# Fitting a minibinder to a MerR-type protein

The binder covered a mostly helical surface of an HTH merR-type domain-containing protein from Bacteroidota, where methionine, phenylalanine and aliphatic side chains lay among polar and charged ones.

Target sequence: MRVGQLAEKTGVSRDTIRLYEQMEMLINITRPSEYNNYKDYANENVERIQMILTMKKFGLTLKECKYVLSVIENEEYDQGFHEEFILKKVKELDEKIKELQLLRGTFLNFLNMDCDKHSSKIDLDEIKNASINH

Starting minibinder, 72 residues: YKRLAERLRQADDEEKVEIAREAFREEIRKHPSGSYLALFVVAAHFGPRADLAIKIFDEVAEEVKAEMAAEQ

Computed backbone of the complex, before any changes:
């Protein structure tokens, strides 16, 4: 199919398709004519792009998506790699959870300062001003 | 995973759930650390309902975990 049809079927831009092509994440791209730069994209690329979009939704980077596509395509299993990949993603998620928990705690502190404690509110403002001045 | 994708491509929504469960059970038992690959393949064919693929995977993983515990 032409790039315009692939874009329509997947909901991504033509520029996004070109990026995925340049990163070698698409397959079976041919040029039916030597006399133009027109390309034909195999129908399988609809599913590959859908998989990339799904993996990005799960928090994978494009480099990670490229790697996963290559593993799926080659059907080669490496238990050590898969374990390392999973552990890396868990560590990244744990770090993000900690960051969100800290932010959540900060917002709760603002609520508590407004409800019951003038001194707590004043102390928080002083801490923020000190950090800014450093 | 080529055959899994072909089955999913040809399946209706109900059949996709059954195919997903079968694929997840096989991969969790055979290649537990690589079973996330089956999740990505299945989720890609669920379109806007990719979250349903995660739910099915979690259900199957619990079933397999219980079965393996009982086998010991």

The binder's third helix made most of the contacts. Every structure and effect on binding described here was a computed estimate, not a measurement. Each variant carried two binder mutations and was compared with the working design, the best sequence up to that point. Mutations were carried forward only where stated.

## The central helix and its flanks

The first variant combined Y36F and V41F. Binder Tyr36 had hydrogen-bonded to target His82 and rested against His82, Phe85 and Ile86, while binder Val41 touched target Met51 and Ile72. On evaluation, this variant was predicted to bind more weakly than the starting design. It could not be placed reliably on the target, so no contacts were available to explain the loss.

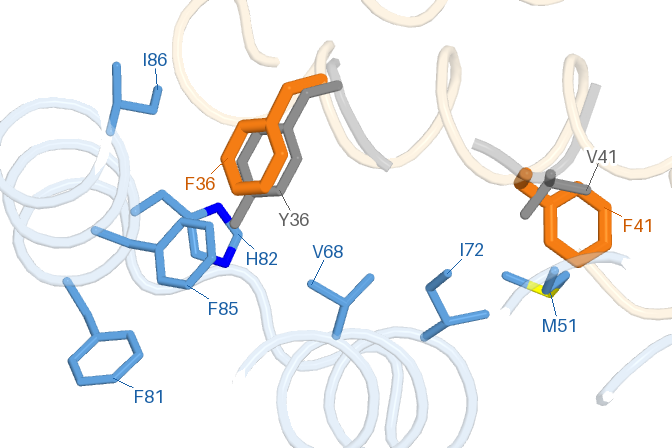
Y36F and V41F near target Met51, Ile72, His82 and Phe85, with old side chains gray, new ones orange and target residues blue. Each close-up shows one of several predicted models, with close polar atoms joined by dashes; the discussion ignores those that don't recur across predictions.

F40M and A44H changed binder Phe40, which lay among target Met55, Phe58, Leu60 and Val68, and binder Ala44, which met target Gln50 and Met51. The bottom line was poorer predicted binding. The binder's position became uncertain. Methionine may have filled the hydrophobic site less well than a ring, or histidine may have crowded a close approach.

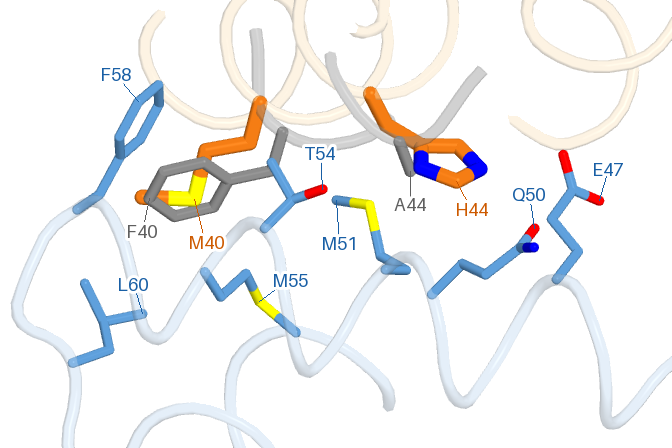
F40M and A44H with target Gln50, Met51, Met55 and Phe58.

S33I and L37N replaced binder Ser33, hydrogen-bonded to target Tyr77, and binder Leu37, in contact with target Ile72 and His82. Set against the working design, the computed affinity came out behind. No dependable arrangement emerged. Either mutation could have been responsible, since isoleucine has no hydroxyl and asparagine is a polar substitute for a packing residue.

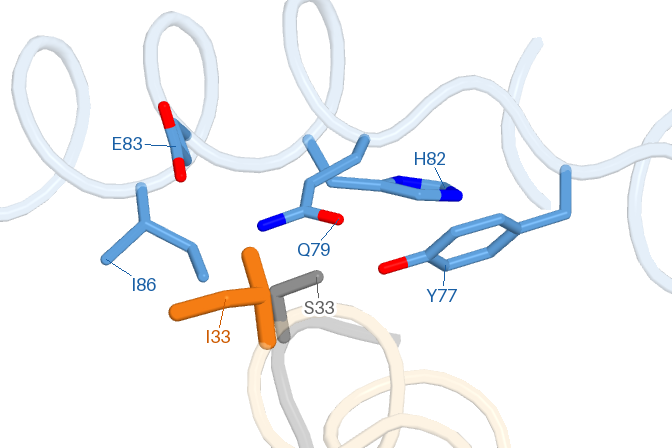
S33I beside target Tyr77, Gln79, His82 and Glu83.

H31M and A43W altered binder His31, a loop residue against target Tyr77, and binder Ala43, next to target Phe58. This form was predicted to be much weaker than the working design. Its docking was unresolved, but tryptophan plausibly needed more room than the alanine site offered.

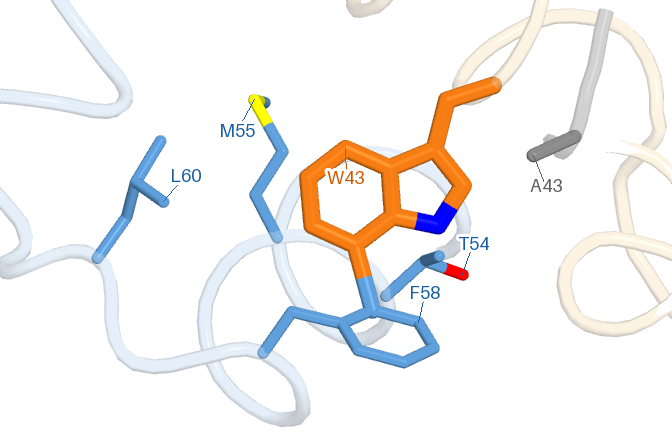
A43W with target Thr54, Met55, Phe58 and Leu60.

Y1M came with H45F. Binder Tyr1 had touched target Ile72 and made a backbone hydrogen bond to Glu75, and binder His45 had hydrogen-bonded to target Glu47. Checked in silico, the pair looked like an upgrade, and both mutations entered the working design. Met1 and Phe45 rested on target Ile72 and Glu47, respectively, without those hydrogen bonds. Binder Phe40 exchanged target Leu60 for Met51 and Thr54, and binder Ala43 also reached Thr54. Better seating of the helix may have outweighed the lost bonds, though neither mutation could be credited alone.

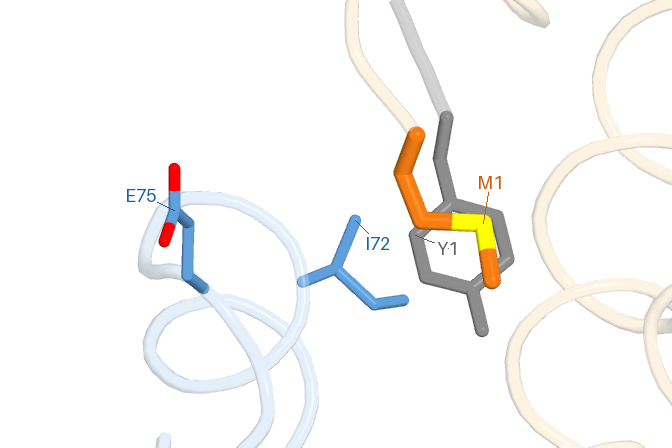
Y1M beside target Ile72 and Glu75.

L37E and A43L changed binder Leu37, against target Ile72 and His82, and binder Ala43, against target Thr54. In the prediction, this form performed far worse than the working design. No trustworthy complex was obtained. A charge beside the nonpolar Ile72 and extra bulk at binder position 43 were both plausible costs.

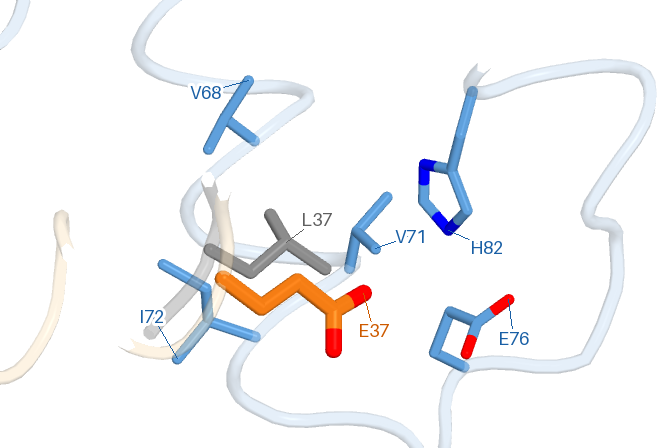
L37E, laid onto the earlier design's pose, near target Val68, Val71, Ile72 and His82.

A23V and A44G paired binder Ala23, in the second helix and without steady target contact, with binder Ala44, then against target Glu47 and Met51. This variant was predicted to bind far more strongly and became the working design. Val23 still had no steady contact, Gly44 only grazed target Glu47, Gln50 and Met51, and binder Phe40 lost target Met51 and Val68. The contacts did not explain the gain. Removing a methyl group may have eased the helix's approach, or valine may have improved the binder's own packing.

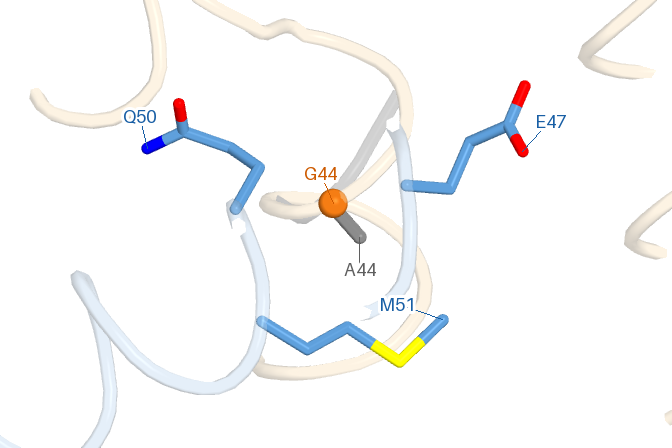
A44G facing target Glu47, Gln50 and Met51.

## The hydrophobic patch around target Phe58

L39N and F40Y replaced binder Leu39, on target Phe58, and binder Phe40, on target Thr54, Met55 and Phe58. The result was much poorer predicted binding. The model found no convincing placement. Both mutations brought polar groups to a largely nonpolar patch, where they probably lacked partners to repay the cost of shedding water.

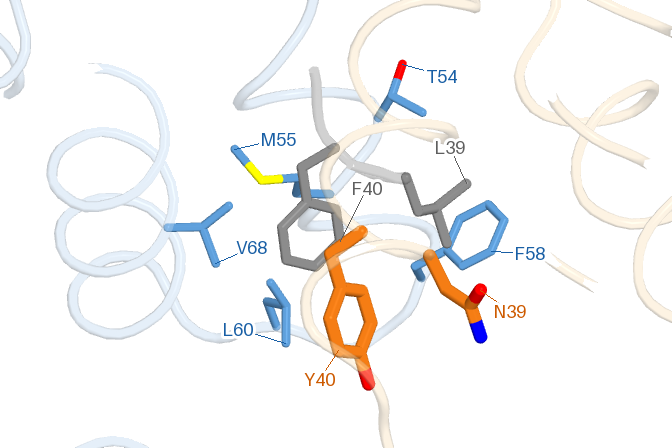
L39N and F40Y with target Thr54, Met55, Phe58 and Leu60.

Y36F and F40Q removed the hydroxyl of binder Tyr36, the hydrogen-bond partner of target His82, and the ring of binder Phe40 from target Thr54, Met55 and Phe58. The modelled affinity fell behind that of the working design. Phe36 touched target Val68, Phe85 and Ile86 but not His82, Gln40 kept target Met55 and Phe58, and binder His31 left target Tyr77. An amide was probably a poor replacement for the ring, although its effect was not isolated.

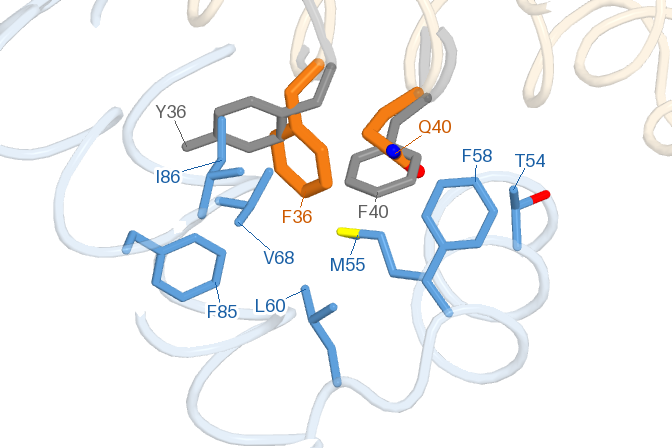
Y36F and F40Q among target Met55, Phe58, Val68, Phe85 and Ile86.

V41A and A43I shrank binder Val41, which touched target Met51 and Ile72, and enlarged binder Ala43, on target Thr54. Compared with the working design, predicted binding was far weaker. Ala41 retained only Ile72, while Ile43 stayed on Thr54. Binder Leu37 gained target His82, but binder Asp51 lost its salt bridge to target Lys57. A gap at one site and a wedge at the other may have shifted the helix.

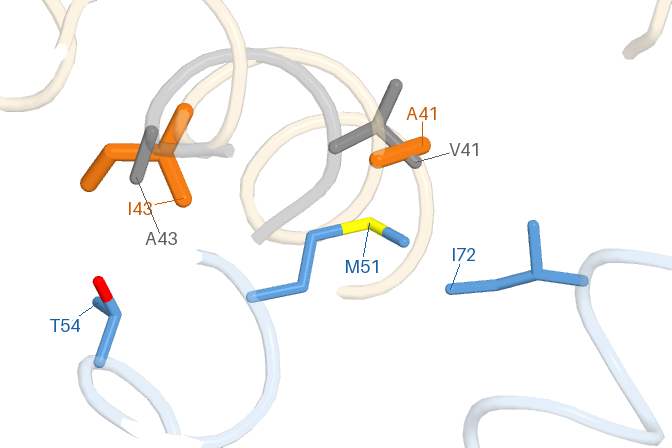
V41A and A43I with target Met51, Thr54 and Ile72.

L39I and I54L exchanged isomers at binder Leu39 and at binder Ile54 in the fourth helix, both of which leaned on target Phe58. In silico, this looked like a large downgrade. Both new residues still touched Phe58, so the contacts gave no explanation. The position of a side-chain branch may have mattered for close fit or helix stability.

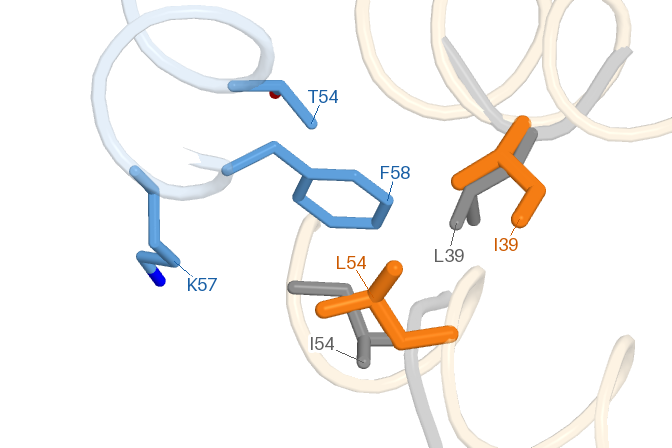
L39I and I54L near target Thr54, Lys57 and Phe58.

## The edge around target Glu47

F45R and G47Y changed binder Phe45, on target Glu47, and binder Gly47, a loop residue that just brushed target Gln50. This form was predicted to perform far worse than the working design. Arg45 lay against Glu47 without a salt bridge, and Tyr47 reached target Gln50 and Leu53. Binder Phe40 traded target Thr54 for Leu60 and Val68, and the bridge from binder Asp51 to target Lys57 disappeared. The added contacts may have come at the price of displacing the binder.

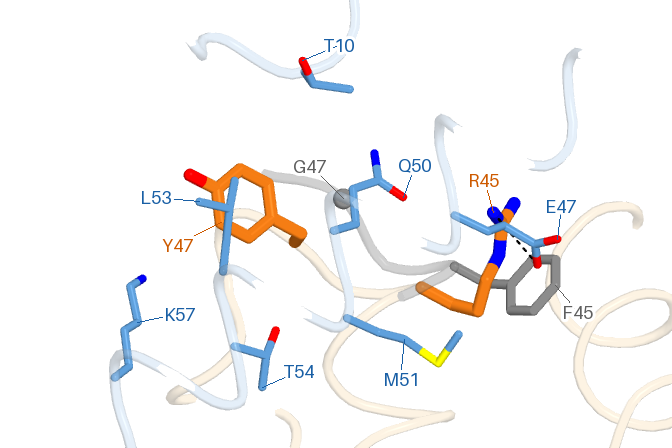
F45R and G47Y with target Glu47, Gln50, Leu53 and Lys57.

R9E and F45G altered two partners of target Glu47: binder Arg9, which formed a salt bridge with it from the first helix, and binder Phe45, which lay against it. The evaluation predicted much weaker binding. Glu9 put a negative charge near Glu47 and Gly45 scarcely reached it, although binder Phe40 gained target Val68. Repulsion and lost packing probably both contributed.

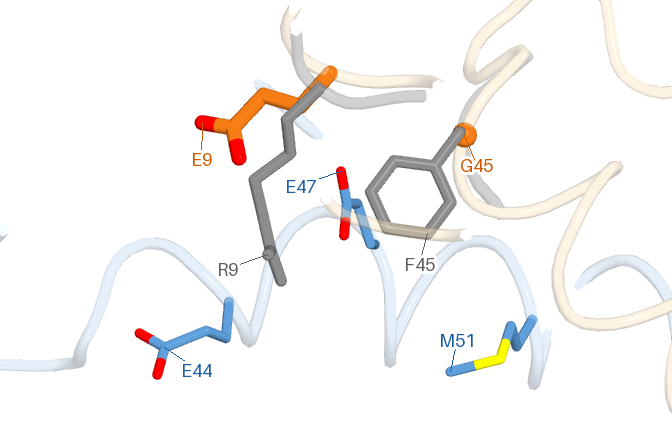
R9E and F45G near target Glu44, Glu47 and Met51.

## Along the helix toward target His82

Y36F and F45L changed binder Tyr36, hydrogen-bonded to target His82 beside Phe85 and Ile86, and binder Phe45, on target Glu47. The outcome was much poorer computed binding. Both new residues kept the same neighbors, and only the hydrogen bond vanished. Leucine may have covered Glu47 less well than a flat ring, but this pair alone could not separate the effects.

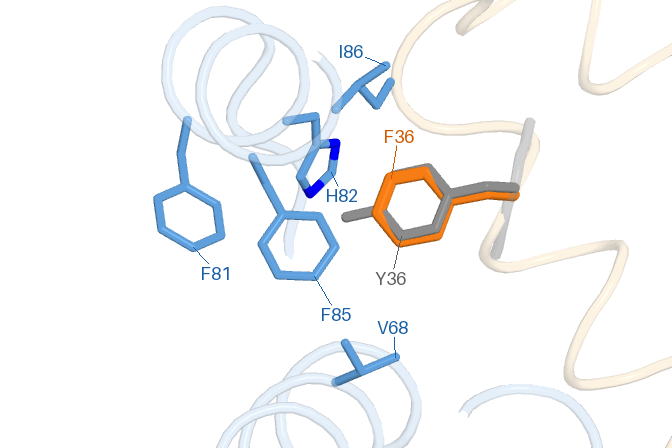
Y36F with target Phe81, His82, Phe85 and Ile86.

S33Y and F40H replaced binder Ser33, then lightly touching target Tyr77, Gln79, His82, Glu83 and Ile86, and binder Phe40, on target Thr54, Met55 and Phe58. The expected affinity came out far behind the working design's. The binding geometry was uncertain. Histidine may have been too polar for the patch, or tyrosine too large for the serine site.

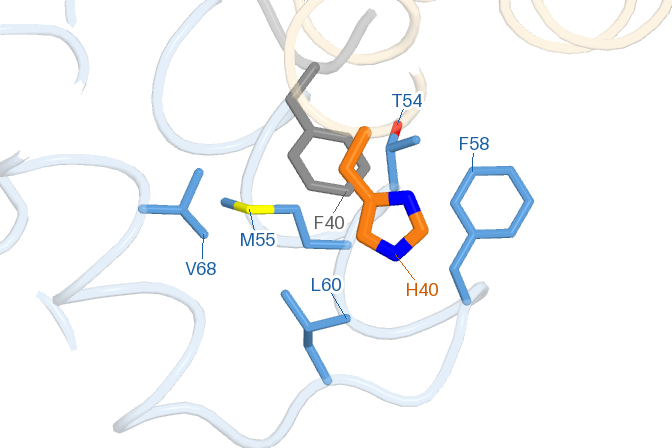
F40H among target Thr54, Met55, Phe58 and Val68.

R9L and L37Y changed binder Arg9, the salt-bridge partner of target Glu47, and binder Leu37, then on target Val71 and Ile72. Relative to the working design, modelled binding was far weaker. With no reliable complex to inspect, the missing positive charge and an oversized ring at binder position 37 both remained possible causes.

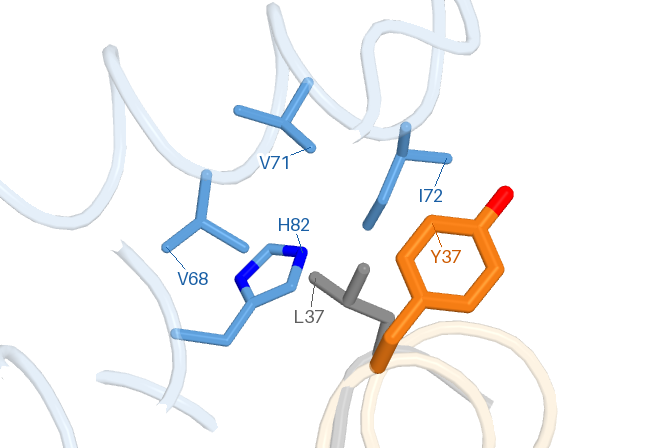
L37Y, laid onto the earlier design's pose, near target Val68, Val71, Ile72 and His82.

Y36F and A43M altered binder Tyr36, on target His82, Phe85 and Ile86, and binder Ala43, on target Thr54. The computation pointed to a large downgrade. Phe36 kept its packing without the His82 hydrogen bond, and Met43 touched target Thr54 and Phe58. Binder Leu39, Phe40 and Asp51 lost target Phe58, Thr54 and Lys57, respectively. Gains elsewhere, including a salt bridge from binder Lys2 to target Glu73, did not compensate. Methionine probably displaced its neighbors, consistent with the other enlargements of Ala43.

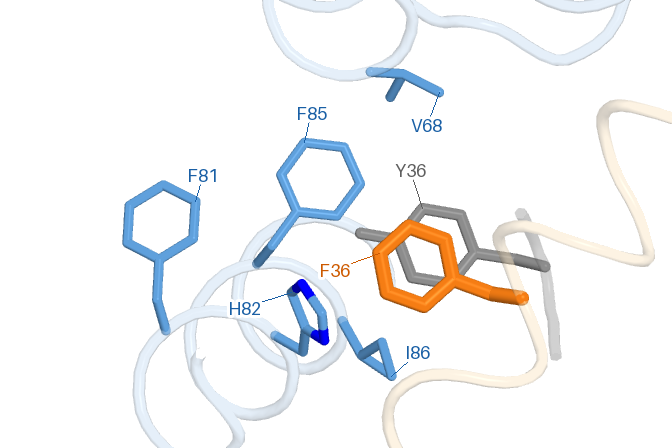
Y36F beside target Val68, His82, Phe85 and Ile86.

Y36F and V41F were then applied to the current working design, where binder Tyr36 still hydrogen-bonded to target His82 and binder Val41 touched target Met51 and Ile72. This form was predicted to perform better, and both mutations were kept. Phe36 rested on target His82, Phe85 and Ile86, Phe41 on target Met51 and Ile72, and binder Arg9 added packing against target Glu47. The same pair had fared worse in the starting design. The intervening mutations, perhaps nearby Gly44 and Phe45, may have let the binder accommodate a larger residue at position 41.

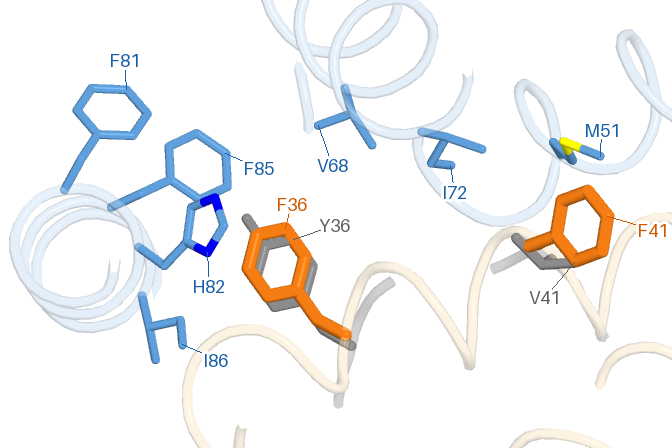
Y36F and V41F with target Met51, Ile72, His82, Phe85 and Ile86.

## The rim at target Lys57

L39E and D51E changed binder Leu39, on target Phe58, and binder Asp51, salt-bridged to target Lys57. This variant was predicted to bind far more weakly than the working design. Both glutamates kept those partners, while binder Ser33 lost contact with target Glu83. A carboxylate against the nonpolar Phe58 ring was the likelier cost, although the longer side chain at binder position 51 could also have contributed.

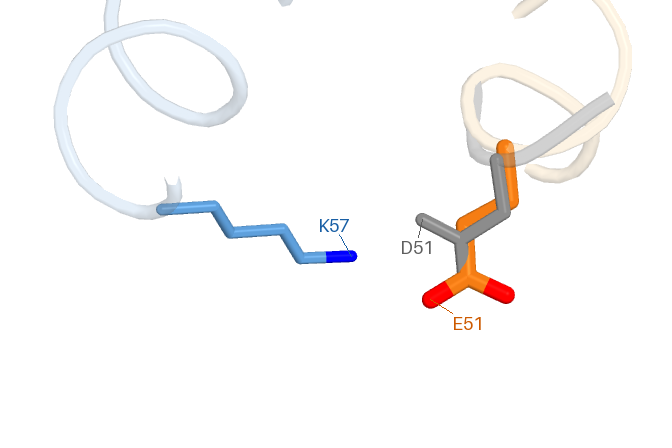
D51E beside target Lys57.

## The whole interface

The best design carried Y1M, A23V, Y36F, V41F, A44G and H45F. Its interface was modelled with confidence, and its predicted binding was far better than that of the start.

Final sequence: MKRLAERLRQADDEEKVEIAREVFREEIRKHPSGSFLALFFVAGFFGPRADLAIKIFDEVAEEVKAEMAAEQ

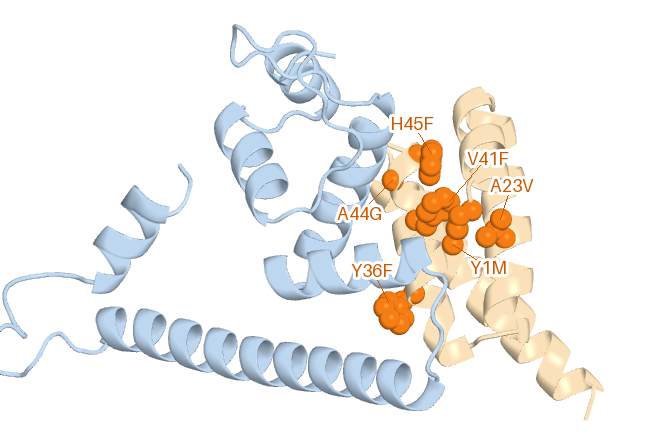
The final complex, with the target pale blue, the binder pale orange and side chains that differ from the start as orange spheres.

The predictions favored a central helix with a hydrophobic, largely aromatic face. Binder Phe36 covered target His82, Phe85 and Ile86; binder Phe40 covered target Thr54, Met55 and Phe58; binder Phe41 spanned target Met51 and Ile72; and binder Phe45 lay on target Glu47. Aliphatic residues completed the face, with binder Leu37 on target Val71 and Ile72, and binder Leu39 and Ile54 on target Phe58. Between the large side chains, the favored design had small ones, Ala43 and Gly44. At the margins, it kept salt bridges from binder Arg9 and Asp51 to target Glu47 and Lys57, and a hydrogen bond from binder Ser33 to target Tyr77.

The predictions disfavored variants with polar or charged groups at binder positions 37, 39 or 40, more bulk at 43 or 44, or a replacement for Arg9 or Phe45. Even exchanging leucine and isoleucine around target Phe58 fared poorly. Because mutations came in pairs, each single-position preference remained an inference, and context mattered: phenylalanines at 36 and 41 were favored together only after other parts of the binder had changed.